Mutating a minibinder against the RuBisCO chaperone RbcX

The starting design is a 72-residue minibinder that lays two helices and their connecting loop against a largely helical surface of RbcX, a RuBisCO chaperone from Oscillatoriales.

Starting design: SREARRSKIRSLASHERVLERILARLRAEAARDDDDGDDDDVDGAVHSWFPPTMKTRIRLLRELIDELEAQA

Target: MDSKFVLKQTARIVQNYLTYQAVKTVIDQLTETNPPMAIWFRQFSSGYNFQEGEVYLQELMQQHKELALRIMTVRESLAENVLELIPEMVLSGIRKDNMEQRRQLLERMTATEPFSPTDRAAPPHPELDINDPKD

The binder's first helix runs along target L7, T10, V14 and Y17 and reaches the target loop around P87. Its second helix meets target V6, Q9, I13, Y17 and Y20, along with the loop around Q51. Every structure here, and every gain, loss or lack of change, is a computational estimate rather than a measurement.

Q: Binder I22, in the first helix, rests against target V14 and Y17. What does I to L at position 22 do?

A: The mutant is a better predicted binder and becomes the best design so far. L22 keeps both contacts and adds target L83. Leucine branches farther from the backbone, which probably suits this hydrophobic patch.

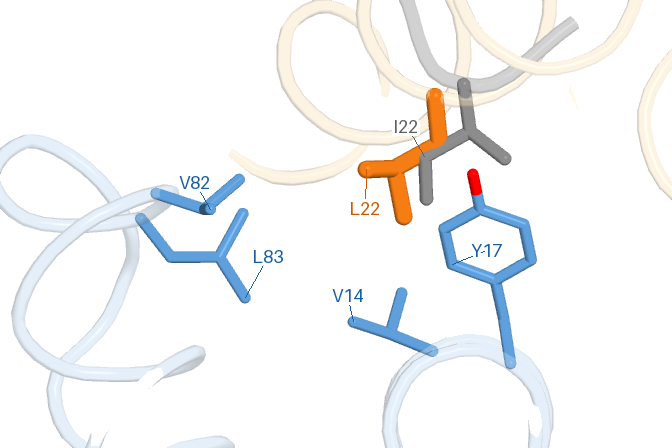
I to L at position 22, with the old side chain gray, the new one orange, and target V14, Y17, V82 and L83 blue. Each close-up shows one of several predicted models, with close polar atoms joined by dashes; the description keeps to bonds found in a majority of the models.

Q: Binder F50, in the second helix, sits among target I13, N16, Y17 and F50. How does F to W at position 50 fare?

A: It comes out behind in the prediction. W50 touches the same residues, but nearby contacts disappear, including binder T53 with target I13. The larger ring may displace its neighbours.

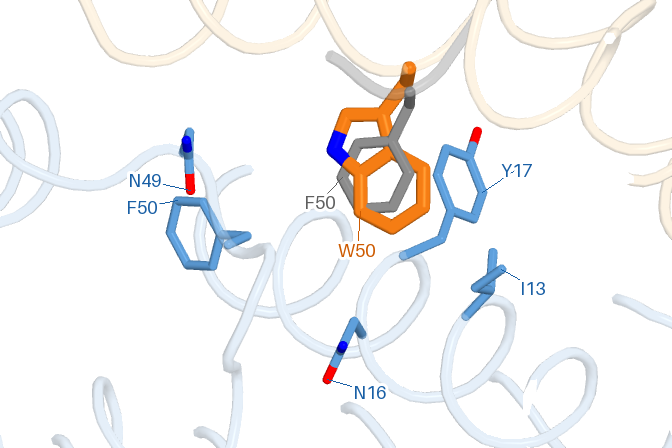
F to W at position 50, near target I13, N16, Y17 and F50.

Q: Binder S11 grazes target L7, binder L19 lies against target T10, and binder D41 meets target R42. What follows from S to P at position 11, L to M at position 19 and D to E at position 41?

A: This mutant is far less likely to bind, by the model, and has no reliable placement. Proline may disrupt the first helix, though its effect is not isolated.

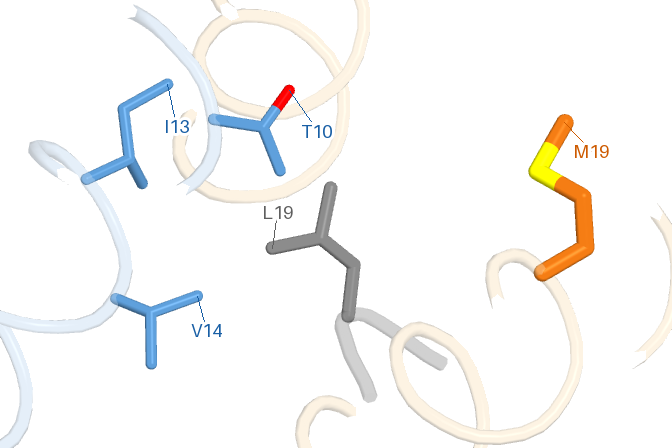
L to M at position 19, overlaid on the earlier pose, near target T10, I13 and V14.

Q: Binder R25, in the first helix, only brushes target Y17 and V82. What about R to E at position 25?

A: The mutation is predicted to be tolerated, but is not kept. E25 still skims target Y17, suggesting that charge matters little at this peripheral site.

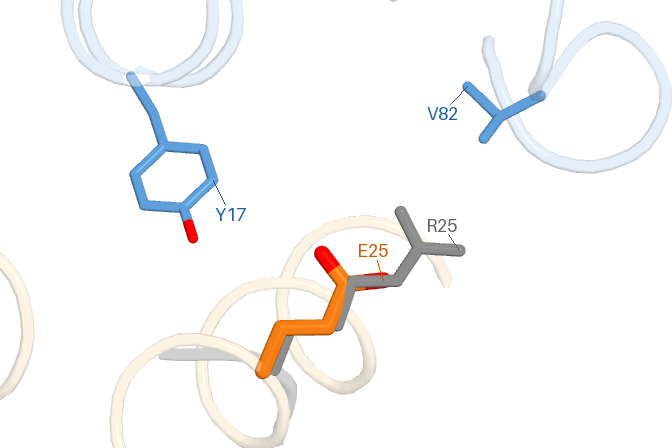
R to E at position 25, near target Y17 and V82.

Q: Binder H15 contacts target L7, T10 and P87, and binder D41 meets target R42. Binder R57 hydrogen-bonds to target Q9 and lies along T10 and I13. What happens with H to N at position 15, D to Q at position 41 and R to Q at position 57?

A: Predicted binding is about level, and the mutations are left behind. N15 loses target P87, Q41 only grazes target S46, and Q57 hydrogen-bonds to target T10 and the V6 backbone. The new bonds may offset lost packing.

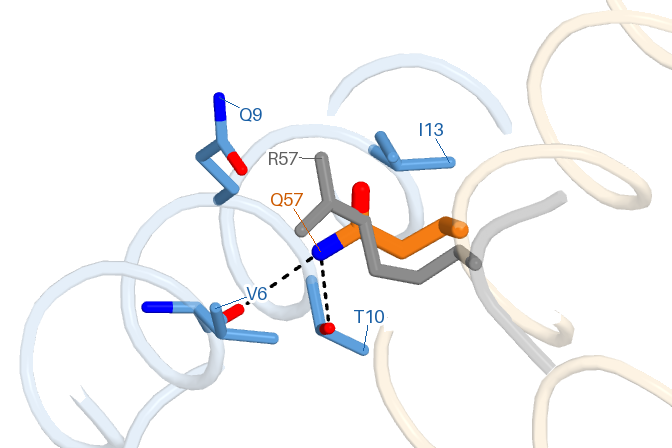
R to Q at position 57, near target V6, Q9, T10 and I13.

Q: Binder L19 leans on target T10 from the first helix. How does L to W at position 19 fare?

A: It is expected to reduce affinity sharply. No dependable complex emerges, perhaps because tryptophan is too bulky to fit against the target helix.

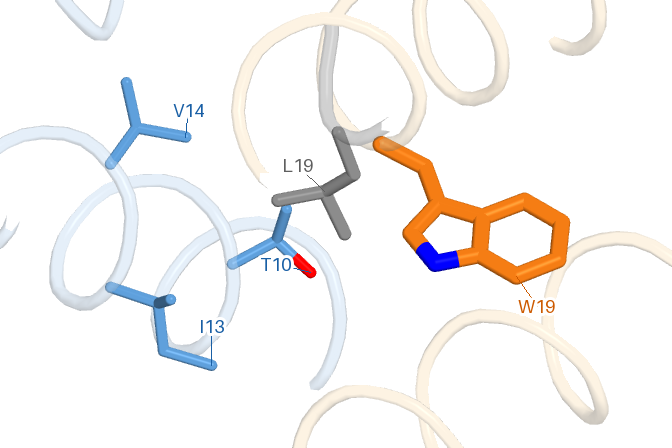
L to W at position 19, overlaid on the earlier pose, near target T10, I13 and V14.

Q: Binder H15 spans target L7, T10 and P87. What does H to N at position 15 do alone?

A: The mutant is a far poorer predicted binder, with no convincing pose. Asparagine may be too small and polar to bridge the target's helix and loop. Its earlier tolerance suggests that the accompanying mutations compensated.

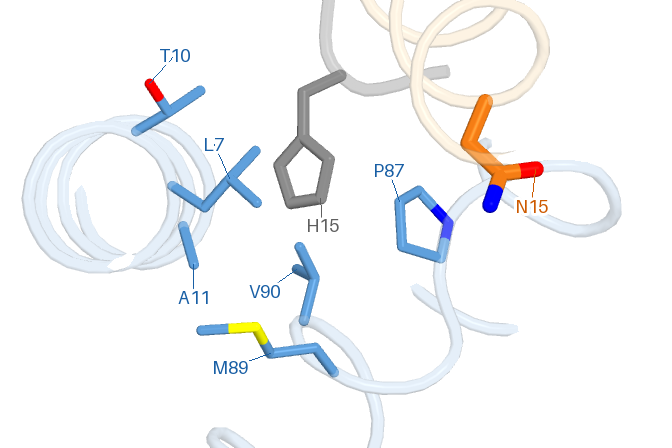
H to N at position 15, overlaid on the earlier pose, near target L7, T10 and P87.

Q: Binder E29, in the first helix, forms a salt bridge with target K24 and a hydrogen bond to Q21. What about E to L at position 29?

A: It is predicted to be severely damaging. L29 makes no lasting target contact. Leucine can form neither polar interaction, and apparently nothing here makes up for that.

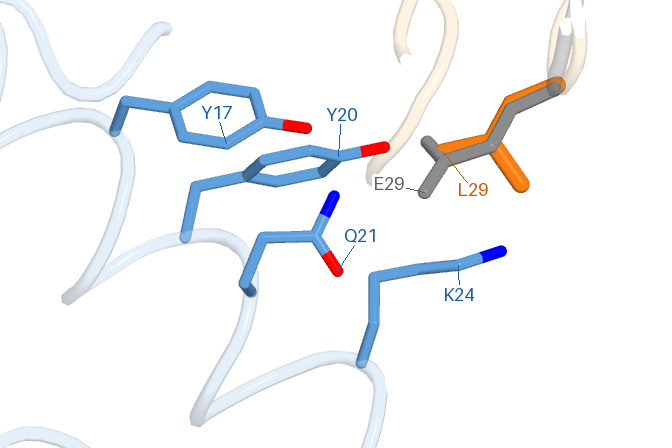
E to L at position 29, near target Y17, Y20, Q21 and K24.

Q: Binder H15 touches target L7, T10 and P87, binder L26 rests on target Y17, and binder E29 pairs with target Q21 and K24. What follows from H to F at position 15, L to E at position 26 and E to S at position 29?

A: The prediction hardly moves, and none is kept. F15 adds target A11, M89 and V90, E26 hydrogen-bonds to target Y17, and S29 gives up the salt bridge. The gains plausibly balance that loss.

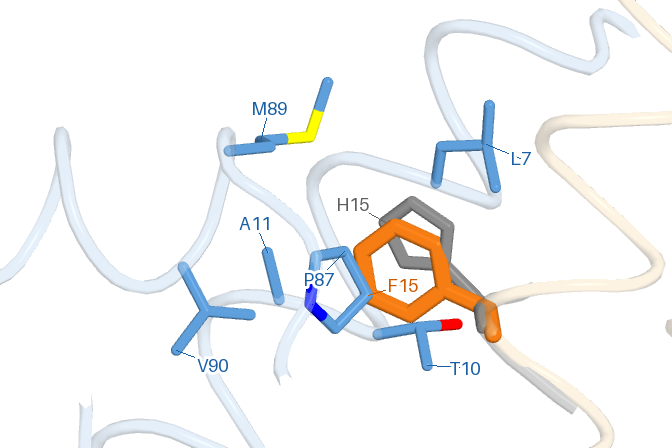
H to F at position 15, near target L7, T10, A11, P87, M89 and V90.

Q: Binder L22 nestles against target V14, Y17 and L83. What does L to K at position 22 do?

A: The mutant comes out far behind in the prediction and cannot be placed with confidence. Burying a charge in this hydrophobic patch is the likely cost.

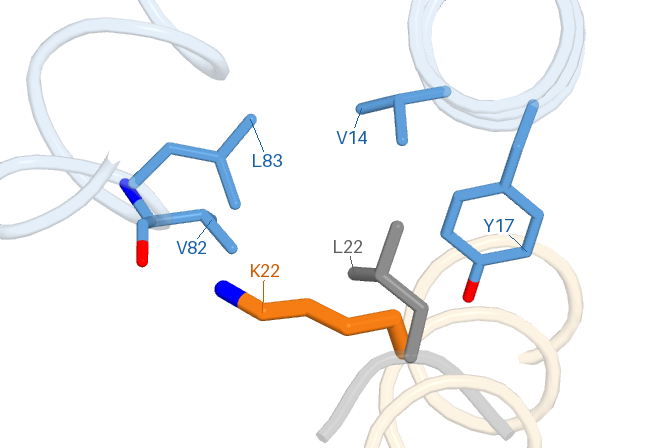
L to K at position 22, overlaid on the earlier pose, near target V14, Y17 and L83.

Q: Binder R21 skims target L85, binder L22 meets target V14, Y17 and L83, and binder R57 engages target Q9, T10 and I13. What happens with R to G at position 21, L to R at position 22 and R to Q at position 57?

A: Binding is much less likely, by the model, and no reliable pose emerges. Charge at position 22 is again a suspect, and glycine may loosen the helix, but the effects cannot be separated.

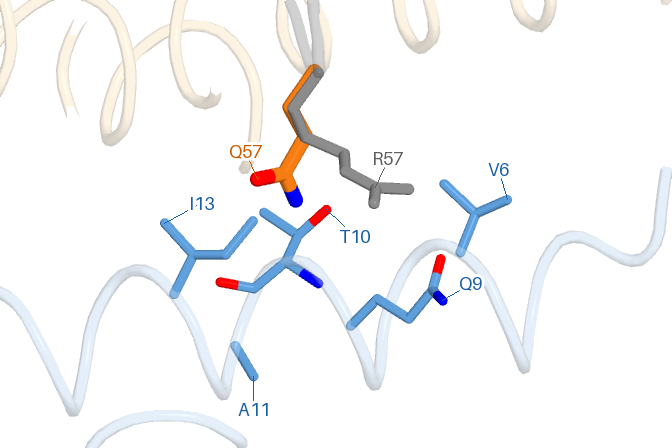
R to Q at position 57, overlaid on the earlier pose, near target Q9, T10 and I13.

Q: Binder W49, in the second helix, lies against target loop residues N49 and Q51. How does W to L at position 49 fare?

A: A large loss of affinity is expected, and the binder's placement becomes uncertain. Leucine probably cannot cover the loop as the broad indole ring does.

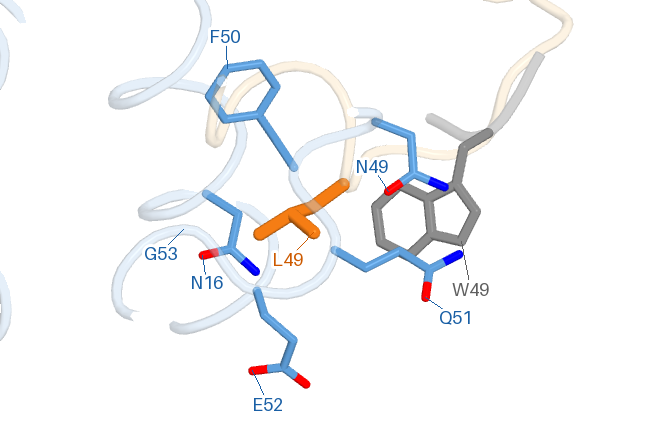
W to L at position 49, overlaid on the earlier pose, near target N49, F50 and Q51.

Q: Binder V18, in the first helix, touches target V14, I86 and P87. What about V to L at position 18?

A: It is predicted to be neutral and is not adopted. L18 has the same partners, so the site seems to accept either hydrophobic side chain.

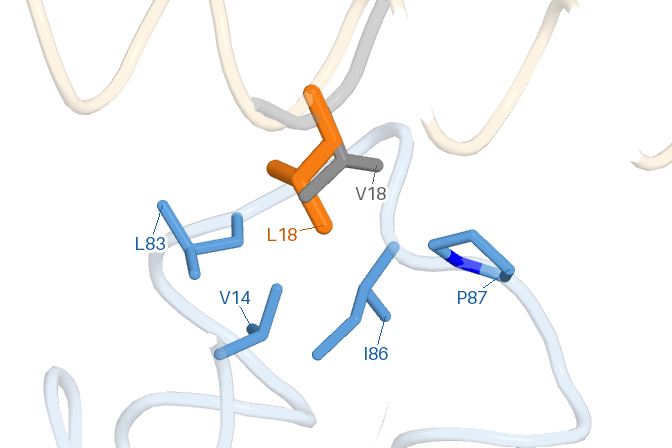
V to L at position 18, near target V14, I86 and P87.

Q: Binder R57 lies along target Q9, T10 and I13 and hydrogen-bonds to Q9. What does R to I at position 57 do?

A: The mutant is a poorer predicted binder. I57 keeps the packing but loses the hydrogen bond. A polar tip probably helps, consistent with the bonds glutamine made in the tolerated triple mutant.

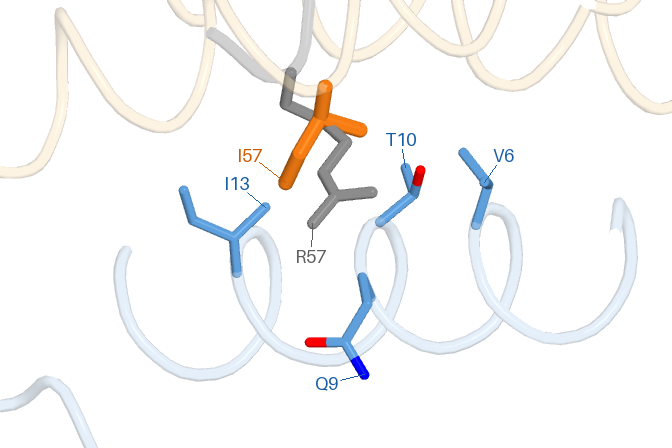
R to I at position 57, near target V6, Q9, T10 and I13.

Q: Binder K8 grazes target S3, and binder V42, in the loop, meets target Y20 and S45. Binder D43 hydrogen-bonds to target Y20 and forms a salt bridge with K24. What follows from K to M at position 8, V to L at position 42 and D to T at position 43?

A: Together they are expected to enhance affinity, and this becomes the best design so far. M8 lies against target S3, K4 and L7, and L42 reaches target I27. T43 only brushes target Y20, which now hydrogen-bonds to binder E29. Added hydrophobic contact may outweigh the lost polar bonds, though no single mutation can be credited.

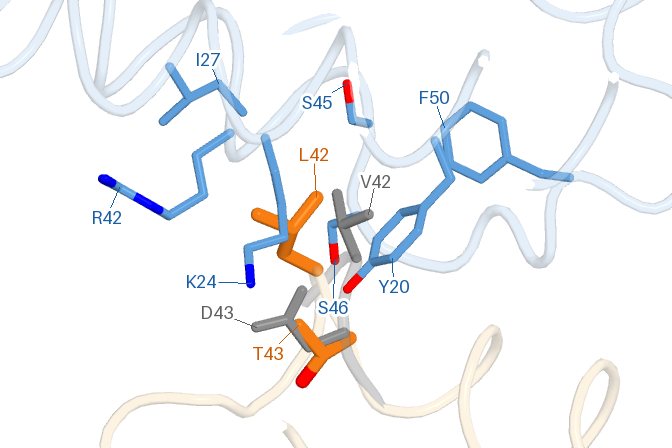
V to L at position 42 and D to T at position 43, near target Y20, K24, I27 and S45.

Q: In this new background, binder F50 still contacts target I13, N16, Y17 and F50. How does F to W at position 50 fare here?

A: It is predicted to be damaging, as before. W50 adds a hydrogen bond to the backbone of target N49, but binder T53 loses target I13 and binder L42 loses target I27. Crowding remains the likely explanation.

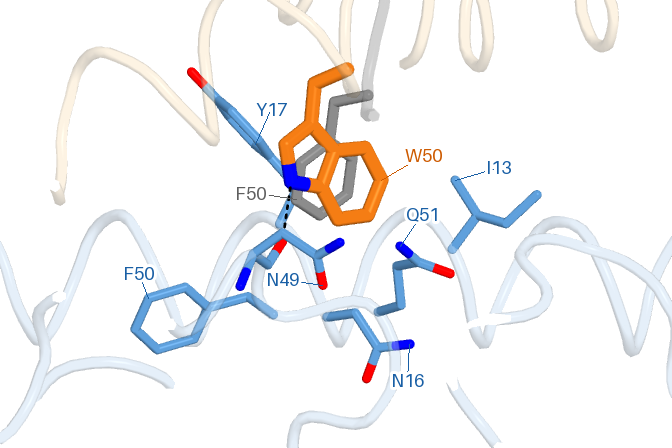
F to W at position 50, near target I13, N16, Y17, N49 and F50.

Q: Binder H15 now touches target L7, T10, P87 and M89, binder F50 has the partners just described, and binder L64 covers target M1 and V6. What happens with H to N at position 15, F to W at position 50 and L to A at position 64?

A: The mutant falls far behind in the prediction. N15 loses target P87 and M89, W50 loses target F50, and A64 merely skims target S3. Thinner packing at several sites probably adds up.

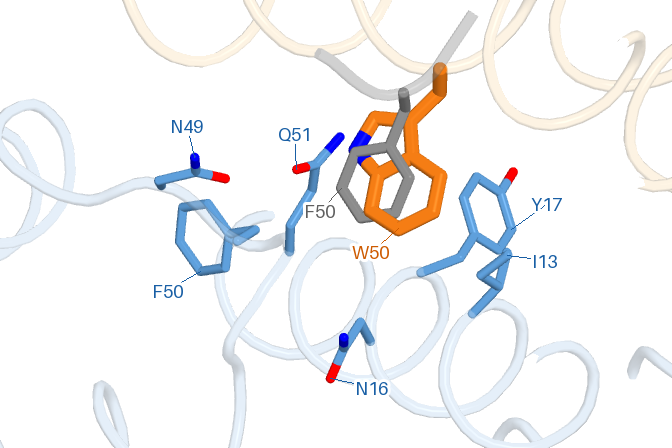
F to W at position 50, near target I13, N16, Y17, F50 and Q51.

Q: Binder S11 brushes target L7, binder E29 bonds with target Y20 and K24, and binder L61 grazes target V6 and T10. What about S to T at position 11, E to D at position 29 and L to P at position 61?

A: This is a much poorer predicted binder, without a trustworthy pose. Proline may break the second helix, and aspartate may fall short of its partners, but neither is tested alone.

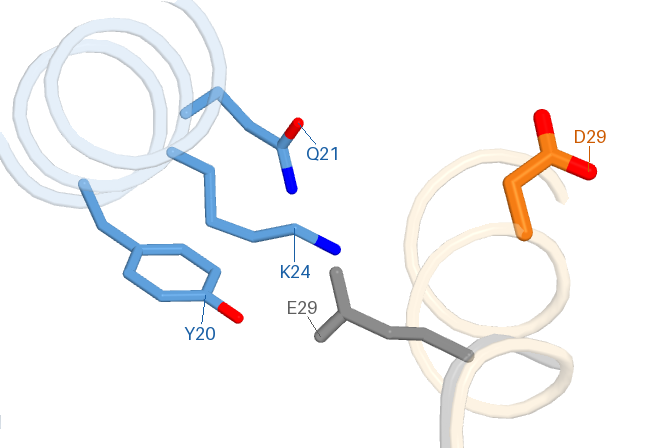
E to D at position 29, overlaid on the earlier pose, near target Y20, Q21 and K24.

Q: Binder L12, in the first helix, rests on target L7. What does L to S at position 12 do?

A: It is predicted to be highly damaging, leaving no settled binding mode. Small, polar serine probably gives up hydrophobic packing and may also weaken the helix.

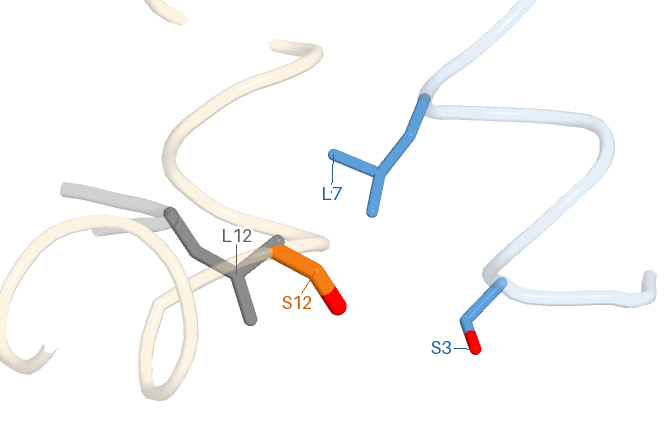
L to S at position 12, overlaid on the earlier pose, near target S3 and L7.

The best design overall carries K to M at position 8, I to L at position 22, V to L at position 42 and D to T at position 43. It is a far better predicted binder than the start, with a confidently modelled interface.

Final design: SREARRSMIRSLASHERVLERLLARLRAEAARDDDDGDDDDLTGAVHSWFPPTMKTRIRLLRELIDELEAQA

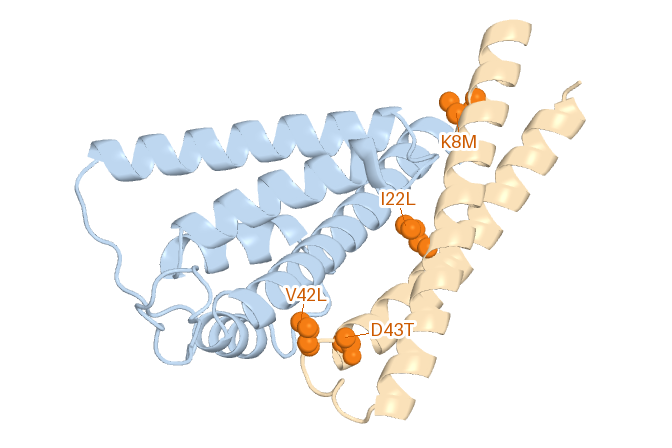
The final complex, with the target pale blue, the binder pale orange, and side chains that differ from the start as orange spheres.

Against this target, the predictions favor a hydrophobic face on the binder's first helix: leucine at positions 12, 19 and 22, valine or leucine at 18, and a ring at 15 that reaches from target L7 to P87. On the second helix they favor tryptophan at 49 against the target loop, but the smaller phenylalanine at 50. Binder M8, L42 and T43 are favored as a set.

The predictions also favor glutamate at binder position 29, facing target K24, and a hydrogen-bonding side chain at 57, near target Q9 and T10. They argue against positive charge at binder position 22, tryptophan at 19 or 50, serine at 12, leucine at 49 and, less certainly, proline in either helix. Giving up the ring at 15 or the salt bridge at 29 appears tolerable only when other contacts compensate.